# Side-chain swaps in a minibinder against phenolic acid decarboxylase PadC

Target, PadC: MENFIGSHMIYTYENGWEYEIYIKNDHTIDYRIHSGMVAGRWVRDQEVNIVKLTEGVYKVSWTEPTGTDVSLNFMPNEKRMHGIIFFPKWVHEHPEITVCYQNDHIDLMKESREKYETYPKYVVPEFAEITFLKNEGVDNEEVISKAPYEGMTDDIRAGRL

Starting binder, 90 residues: SDEELKEMLEEVEELLDELKELIKERKENGGDKDSEEGKKIKEKMKEVIRKLQDVLMKIALDYDDEKDIEEGALQLLQFVNKLFYQLGAQ

The predicted pose of the binder on its target:
Amino acid sequence: MENFIGSHMIYTYENGWEYEIYIKNDHTIDYRIHSGMVAGRWVRDQEVNIVKLTEGVYKVSWTEPTGTDVSLNFMPNEKRMHGIIFFPKWVHEHPEITVCYQNDHIDLMKESREKYETYPKYVVPEFAEITFLKNEGVDNEEVISKAPYEGMTDDIRAGRL
Amino acid sequence: SDEELKEMLEEVEELLDELKELIKERKENGGDKDSEEGKKIKEKMKEVIRKLQDVLMKIALDYDDEKDIEEGALQLLQFVNKLFYQLGAQ
Repeated sequence: MENFIGSHMIYTYENGWEYEIYIKNDHTIDYRIHSGMVAGRWVRDQEVNIVKLTEGVYKVSWTEPTGTDVSLNFMPNEKRMHGIIFFPKWVHEHPEITVCYQNDHIDLMKESREKYETYPKYVVPEFAEITFLKNEGVDNEEVISKAPYEGMTDDIRAGRL
Repeated sequence: SDEELKEMLEEVEELLDELKELIKERKENGGDKDSEEGKKIKEKMKEVIRKLQDVLMKIALDYDDEKDIEEGALQLLQFVNKLFYQLGAQ
């Protein structure tokens, strides 16, 4: 578990879409989305379950206030991950409500979950490549402290953030 | 209710007008985003956009049984979400 806790990663899908995660401690992540229809989504202090499945393989799983379920498997030494996301029907159909700094809108996320249809869920399993990896230490609140903006991942890779 | 919707739509119109004026003010500042005035205008634009996002989310949720209203709110929300994302790059 050492060296995985504190990991700041960008993983890149085949279509070039970029997602960013920081394993802040053994039960909490922060994340930002940089591409696609949900570019701009930003979440801090998401409670997660983290399990070392075997040497070099780490599973991170959680449920979001929207009712979205996520399970990610990271293989940092191989620069690879596999994730599966179970989207509520409404999140898949109109994700615009979720594209915010969700920590300021938790009640709205929960209200959306109560008002909109959850089932059938839209299930997305995909591999991605880890295209940035740096250990930023434990409980570092400066790693994912700003709203995502167009071009931010270039700034992160260049060390300008 | 129709009156509640009218109030929210009026708020959206006012925020859009305010954003339009901030865009104009930014252009008149020569587009100098790094000046103190440019930074102040950018922060005001961010505040207006966040308020727009709030109202549009509420409209979509409160009028989910009126598909034209819900869809209109979601389309505008998608637009302002993208604008906020792009503004941060400037």

The binder presented its second and third helices to a site of target helices and loops. Helix 2 lay against target Ile97, His105, Leu108, Ser112, Lys115 and Tyr116. Helix 3 ran from target His94, Glu96 and Val99 toward His34 and the loop from Pro148 to Glu150.

All structures and binding outcomes here were computed, not measured. Each variant was built on the best design so far, the incumbent, and compared with it.

## 1. K58R

Predicted binding after K58R was better than that of the starting design. Lys58, on binder helix 2, had made no consistent contact, whereas arginine formed a salt bridge with target Glu111. Its long reach and broad guanidinium group probably suited that carboxylate. The variant became the incumbent.

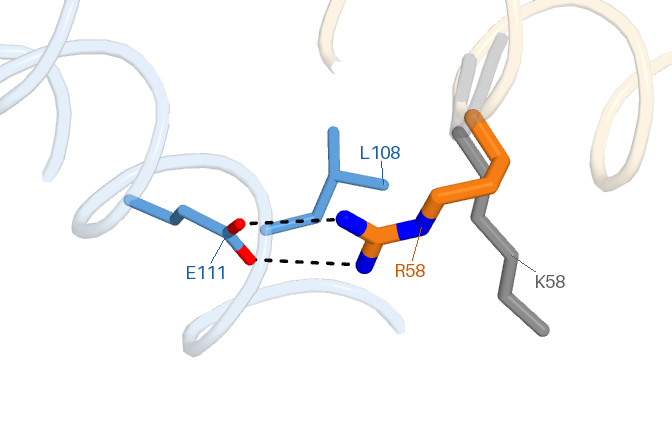
K58R beside target Leu108 and Glu111, with the old side chain gray, the new one orange and target residues blue. Each close-up shows one of several predicted models, with close polar atoms joined by dashes; the text goes by what most predictions agree on, which may be fewer bonds.

## 2. M57I

The computed verdict on M57I was improved binding, and the swap was kept. Met57, on helix 2, had rested against target Ile97, His105 and Leu108. Isoleucine gave up the histidine but held the aliphatic pair, which a less flexible hydrophobic side chain may fit more economically. Elsewhere, binder Arg50, Gln53 and Leu74 gained contacts, while Asp64 and Ala89 lost theirs.

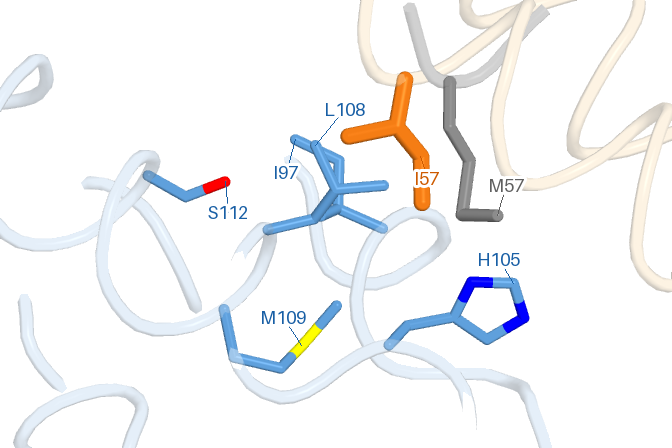
M57I with target Ile97, His105, Leu108, Met109 and Ser112.

## 3. L61G

Introducing L61G was predicted to weaken binding greatly. Leu61, on helix 2, had nestled against target Ser112, Lys115 and Tyr116; with glycine, the binder could not be placed reliably. Removing the side chain presumably cost both hydrophobic burial and helix stability. Leucine stayed.

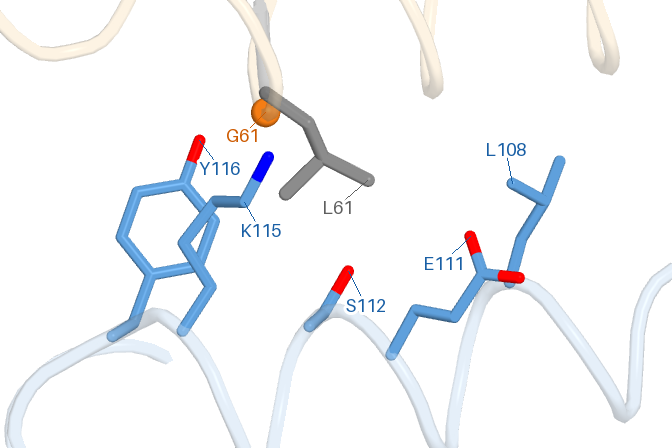
L61G with target Leu108, Glu111, Ser112, Lys115 and Tyr116.

## 4. G88A

Carrying G88A, the binder was expected to bind about as well as the incumbent. Gly88, at the end of helix 3, had grazed target Tyr149. Alanine brushed Pro148 as well, and binder Ala89 regained target Glu150, but these peripheral contacts apparently added little. The swap was not adopted.

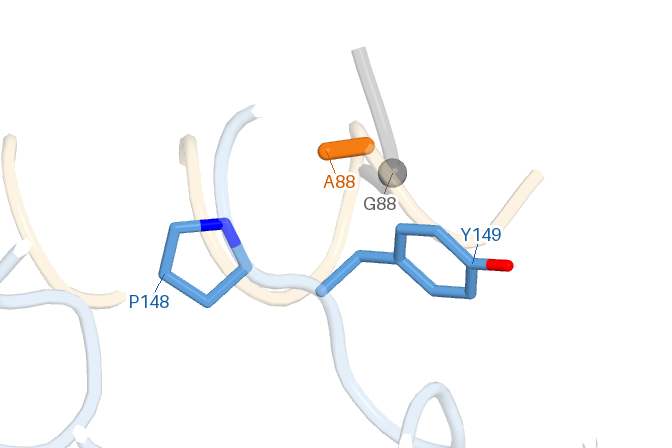
G88A near target Pro148 and Tyr149.

## 5. D54S/E70F

The modelled effect of D54S/E70F was better target engagement. On helix 3, Glu70 had hydrogen-bonded to target Tyr116; phenylalanine instead lay against both His94 and Tyr116, plausible partners for an aromatic ring. On helix 2, Asp54 had leaned on target Leu108, while serine only skimmed it and His105. Binder Leu61 and Asp64 also gained contacts with Tyr116. Neither swap could be credited alone, and both entered the incumbent.

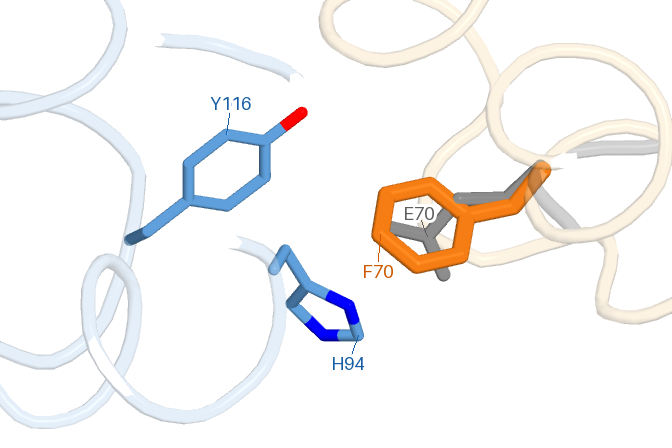
E70F with target His94 and Tyr116.

## 6. A60Y/N81F

Next to the incumbent, the A60Y/N81F variant was predicted to bind far worse. Ala60, on helix 2, had made a backbone hydrogen bond to target Tyr116; tyrosine pressed against His94, Ile97 and Tyr116. On helix 3, Phe81 reached target Ala39, Gly40 and Val99 but could not reproduce asparagine's hydrogen bonds to the Glu96 and Val99 backbone. Binder Ile57 also lost target Ile97. Crowding, lost hydrogen bonding or both may have been responsible, and the pair was dropped.

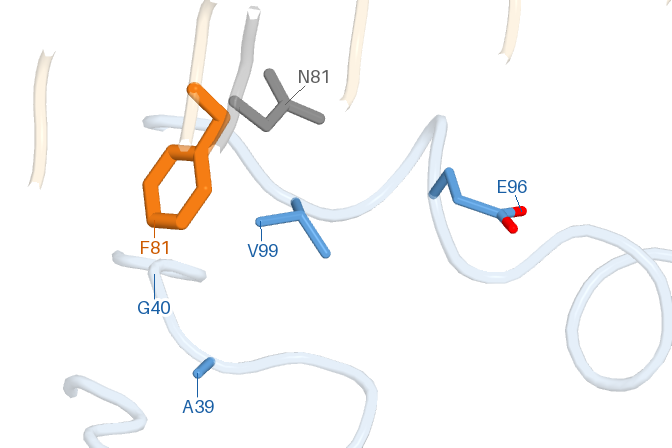
N81F with target Ala39, Gly40, Glu96 and Val99.

## 7. E66Q

Computed binding after E66Q was far worse than the incumbent's. Neither glutamate nor glutamine at this binder loop position made lasting contact with the target, yet the binder moved on the site. The contacts did not explain the loss, and Glu66 remained.

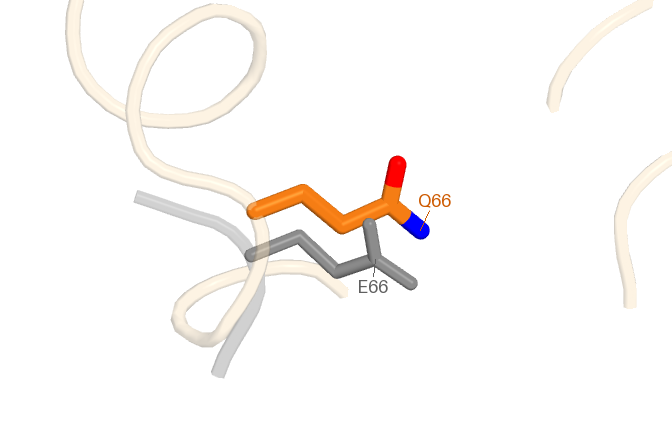
E66Q, with the old binder overlaid on the new pose and no target residue near enough to draw.

## 8. G88A

The predicted verdict on G88A, now added to the design carrying D54S/E70F, was sharply reduced binding. Alanine lacked glycine's light touch on target Tyr149. Binder Phe84 and Ala89 lost target Ala147 and Tyr149, respectively, and Leu61 lost its backbone hydrogen bond to Lys115. Since the same swap had been neutral earlier, its effect may depend on the surrounding sequence or reflect variability in the prediction. Glycine was retained.

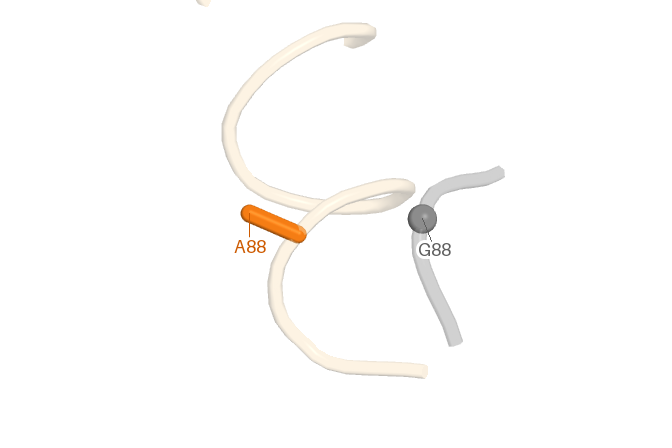
G88A, with the old binder overlaid on the new pose and no target residue close enough to show.

## 9. Y85Q

With Y85Q introduced, binding was expected to weaken. Tyr85, on helix 3, had hydrogen-bonded to the backbone of target His34, stacked against Pro148, Tyr149 and Glu150, and made a backbone-to-backbone hydrogen bond with Glu150. Glutamine contacted only target Gly40, suggesting that a polar tip could not substitute for the whole phenolic side chain. The incumbent stood.

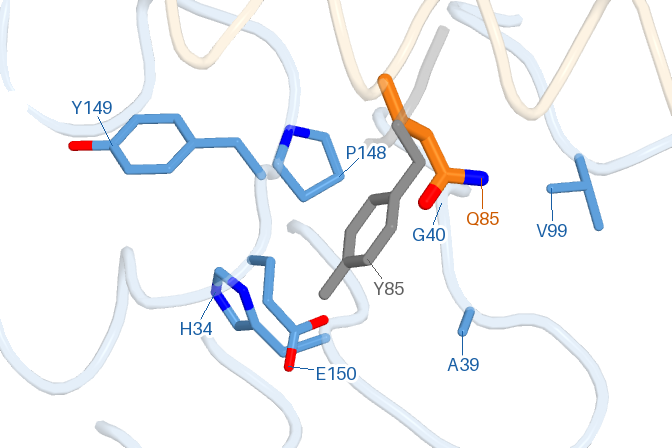
Y85Q with target His34, Gly40, Pro148, Tyr149 and Glu150.

## 10. L77Y

Carrying L77Y, the binder was modelled as much weaker than the incumbent. Leu77, on helix 3, had rested on target Glu96. Tyrosine extended to Ile97 and Val99 and hydrogen-bonded to their backbone, but on helix 2, Ile57 lost target Ile97 and Leu61 lost contacts with Lys115 and Tyr116. The bulkier ring may have levered that helix away. Leucine was kept.

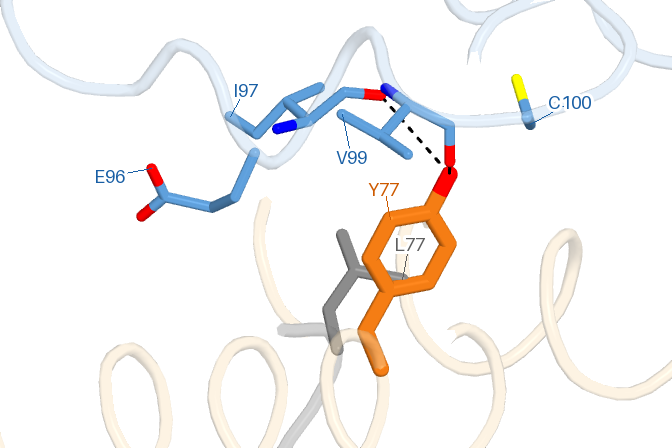
L77Y with target Glu96, Ile97, Val99 and Cys100.

## 11. R50K/G88A

The computed effect of R50K/G88A was reduced target engagement. On helix 2, lysine preserved arginine's contact with target Asp104 and added a salt bridge, while Ala88 lightly met Pro148 as well as Tyr149. These contacts did not account for the decline. G88A alone had already fared badly in this incumbent, so lysine could not be blamed. Neither swap was carried forward.

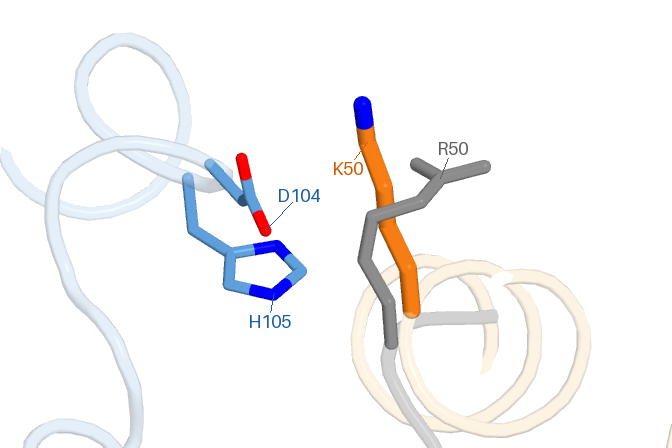
R50K beside target Asp104 and His105.

## 12. N81T

Against the incumbent, the N81T variant was predicted to bind much worse. Threonine still touched target Val99 but lacked asparagine's hydrogen bonds to the Glu96 and Val99 backbone. Binder Gln53, Ile57 and Ala89 lost contacts too. Phenylalanine had also forfeited those bonds, so the amide's reach and geometry probably helped seat helix 3. Asn81 stayed.

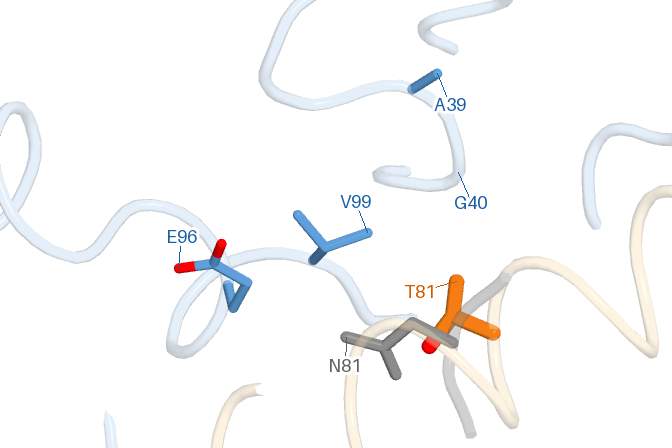
N81T with target Ala39, Gly40, Glu96 and Val99.

## 13. A89H

Modelled binding after A89H was on par with the incumbent's. In the binder's tail, histidine lay against target Tyr149 as alanine had, while binder Phe84 lost target Ala147. The ring found no new partner and apparently offered no advantage, so alanine remained.

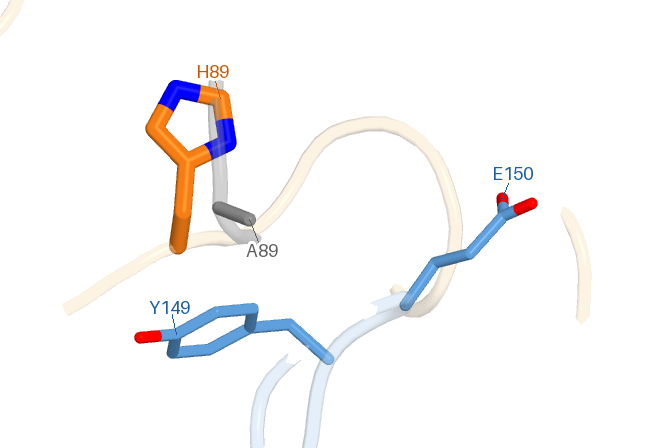
A89H near target Tyr149 and Glu150.

## 14. Q78N/Y85V

The computed verdict on Q78N/Y85V was greatly reduced binding. The binder took a different position on the target. On helix 3, Gln78 had grazed target Glu96, whereas asparagine met Ala39 and hydrogen-bonded to the Gly36 backbone. Val85 exchanged tyrosine's contacts for target Gly40, Val99 and Cys100. Losing tyrosine was a plausible cause, although Q78N may have contributed. Both swaps were discarded.

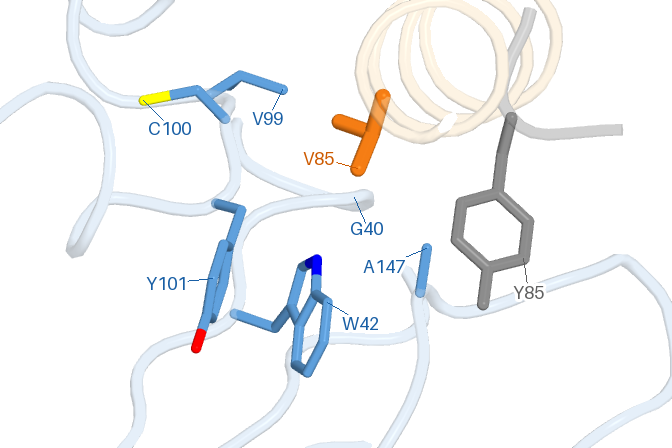
Y85V with target Gly40, Val99, Cys100 and Ala147, the old binder overlaid on the new pose.

## 15. Y85A

Introducing Y85A was predicted to weaken binding severely. Alanine lost tyrosine's hydrogen bonds and only brushed target Ala147, Pro148 and Tyr149. The binder slid, separating its Ile57 from target Ile97 and its Phe70 from Tyr116. Tyr85 thus appeared to steady distant parts of the interface, and it was retained.

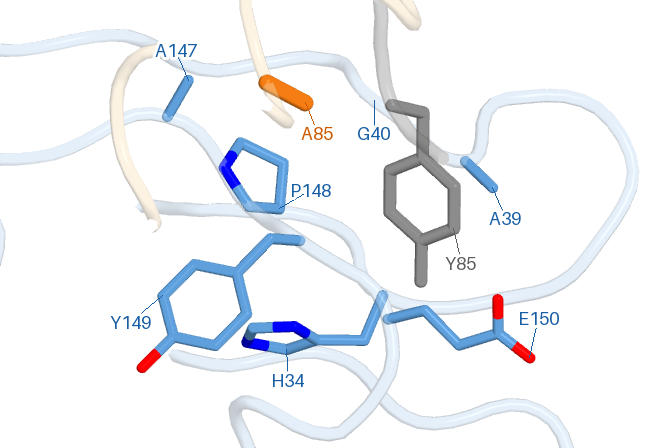
Y85A with target His34, Ala147, Pro148, Tyr149 and Glu150.

## What the predictions favored

The best design came from variant 5 and combined D54S, M57I, K58R and E70F. It was predicted to bind far better than the starting design, with a confidently modelled interface.

Final binder: SDEELKEMLEEVEELLDELKELIKERKENGGDKDSEEGKKIKEKMKEVIRKLQSVLIRIALDYDDEKDIFEGALQLLQFVNKLFYQLGAQ

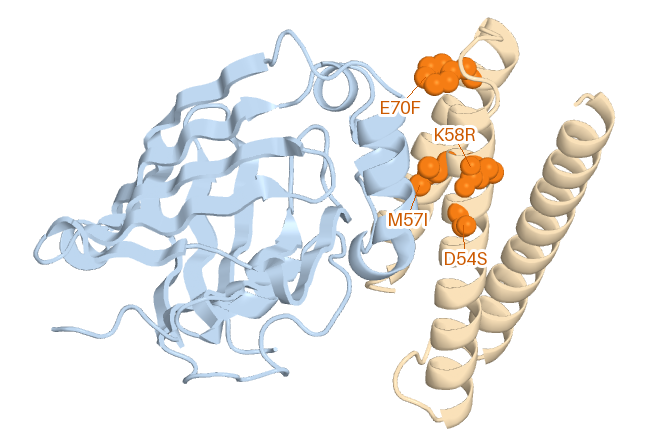
The final complex, with the target pale blue, the binder pale orange and side chains changed from the start as orange spheres.

On binder helix 2, the predictions favored isoleucine at 57 against target Ile97 and Leu108, arginine at 58 opposite Glu111, and leucine at 61 against Ser112, Lys115 and Tyr116. On helix 3, they favored asparagine at 81 for the backbone of target Glu96 and Val99, and tyrosine at 85 to link His34 with the Pro148 to Glu150 loop. Phenylalanine at 70, against target His94 and Tyr116, was supported only together with serine at 54.

The predictions argued against glycine at binder position 61, smaller residues at 85, loss of the amide at 81 and tyrosine in place of Leu77. Glu66 and Gly88 were safest left alone, for reasons that remained unclear. New contacts were not enough by themselves: this target appeared to want side chains that fitted locally while leaving both helices seated.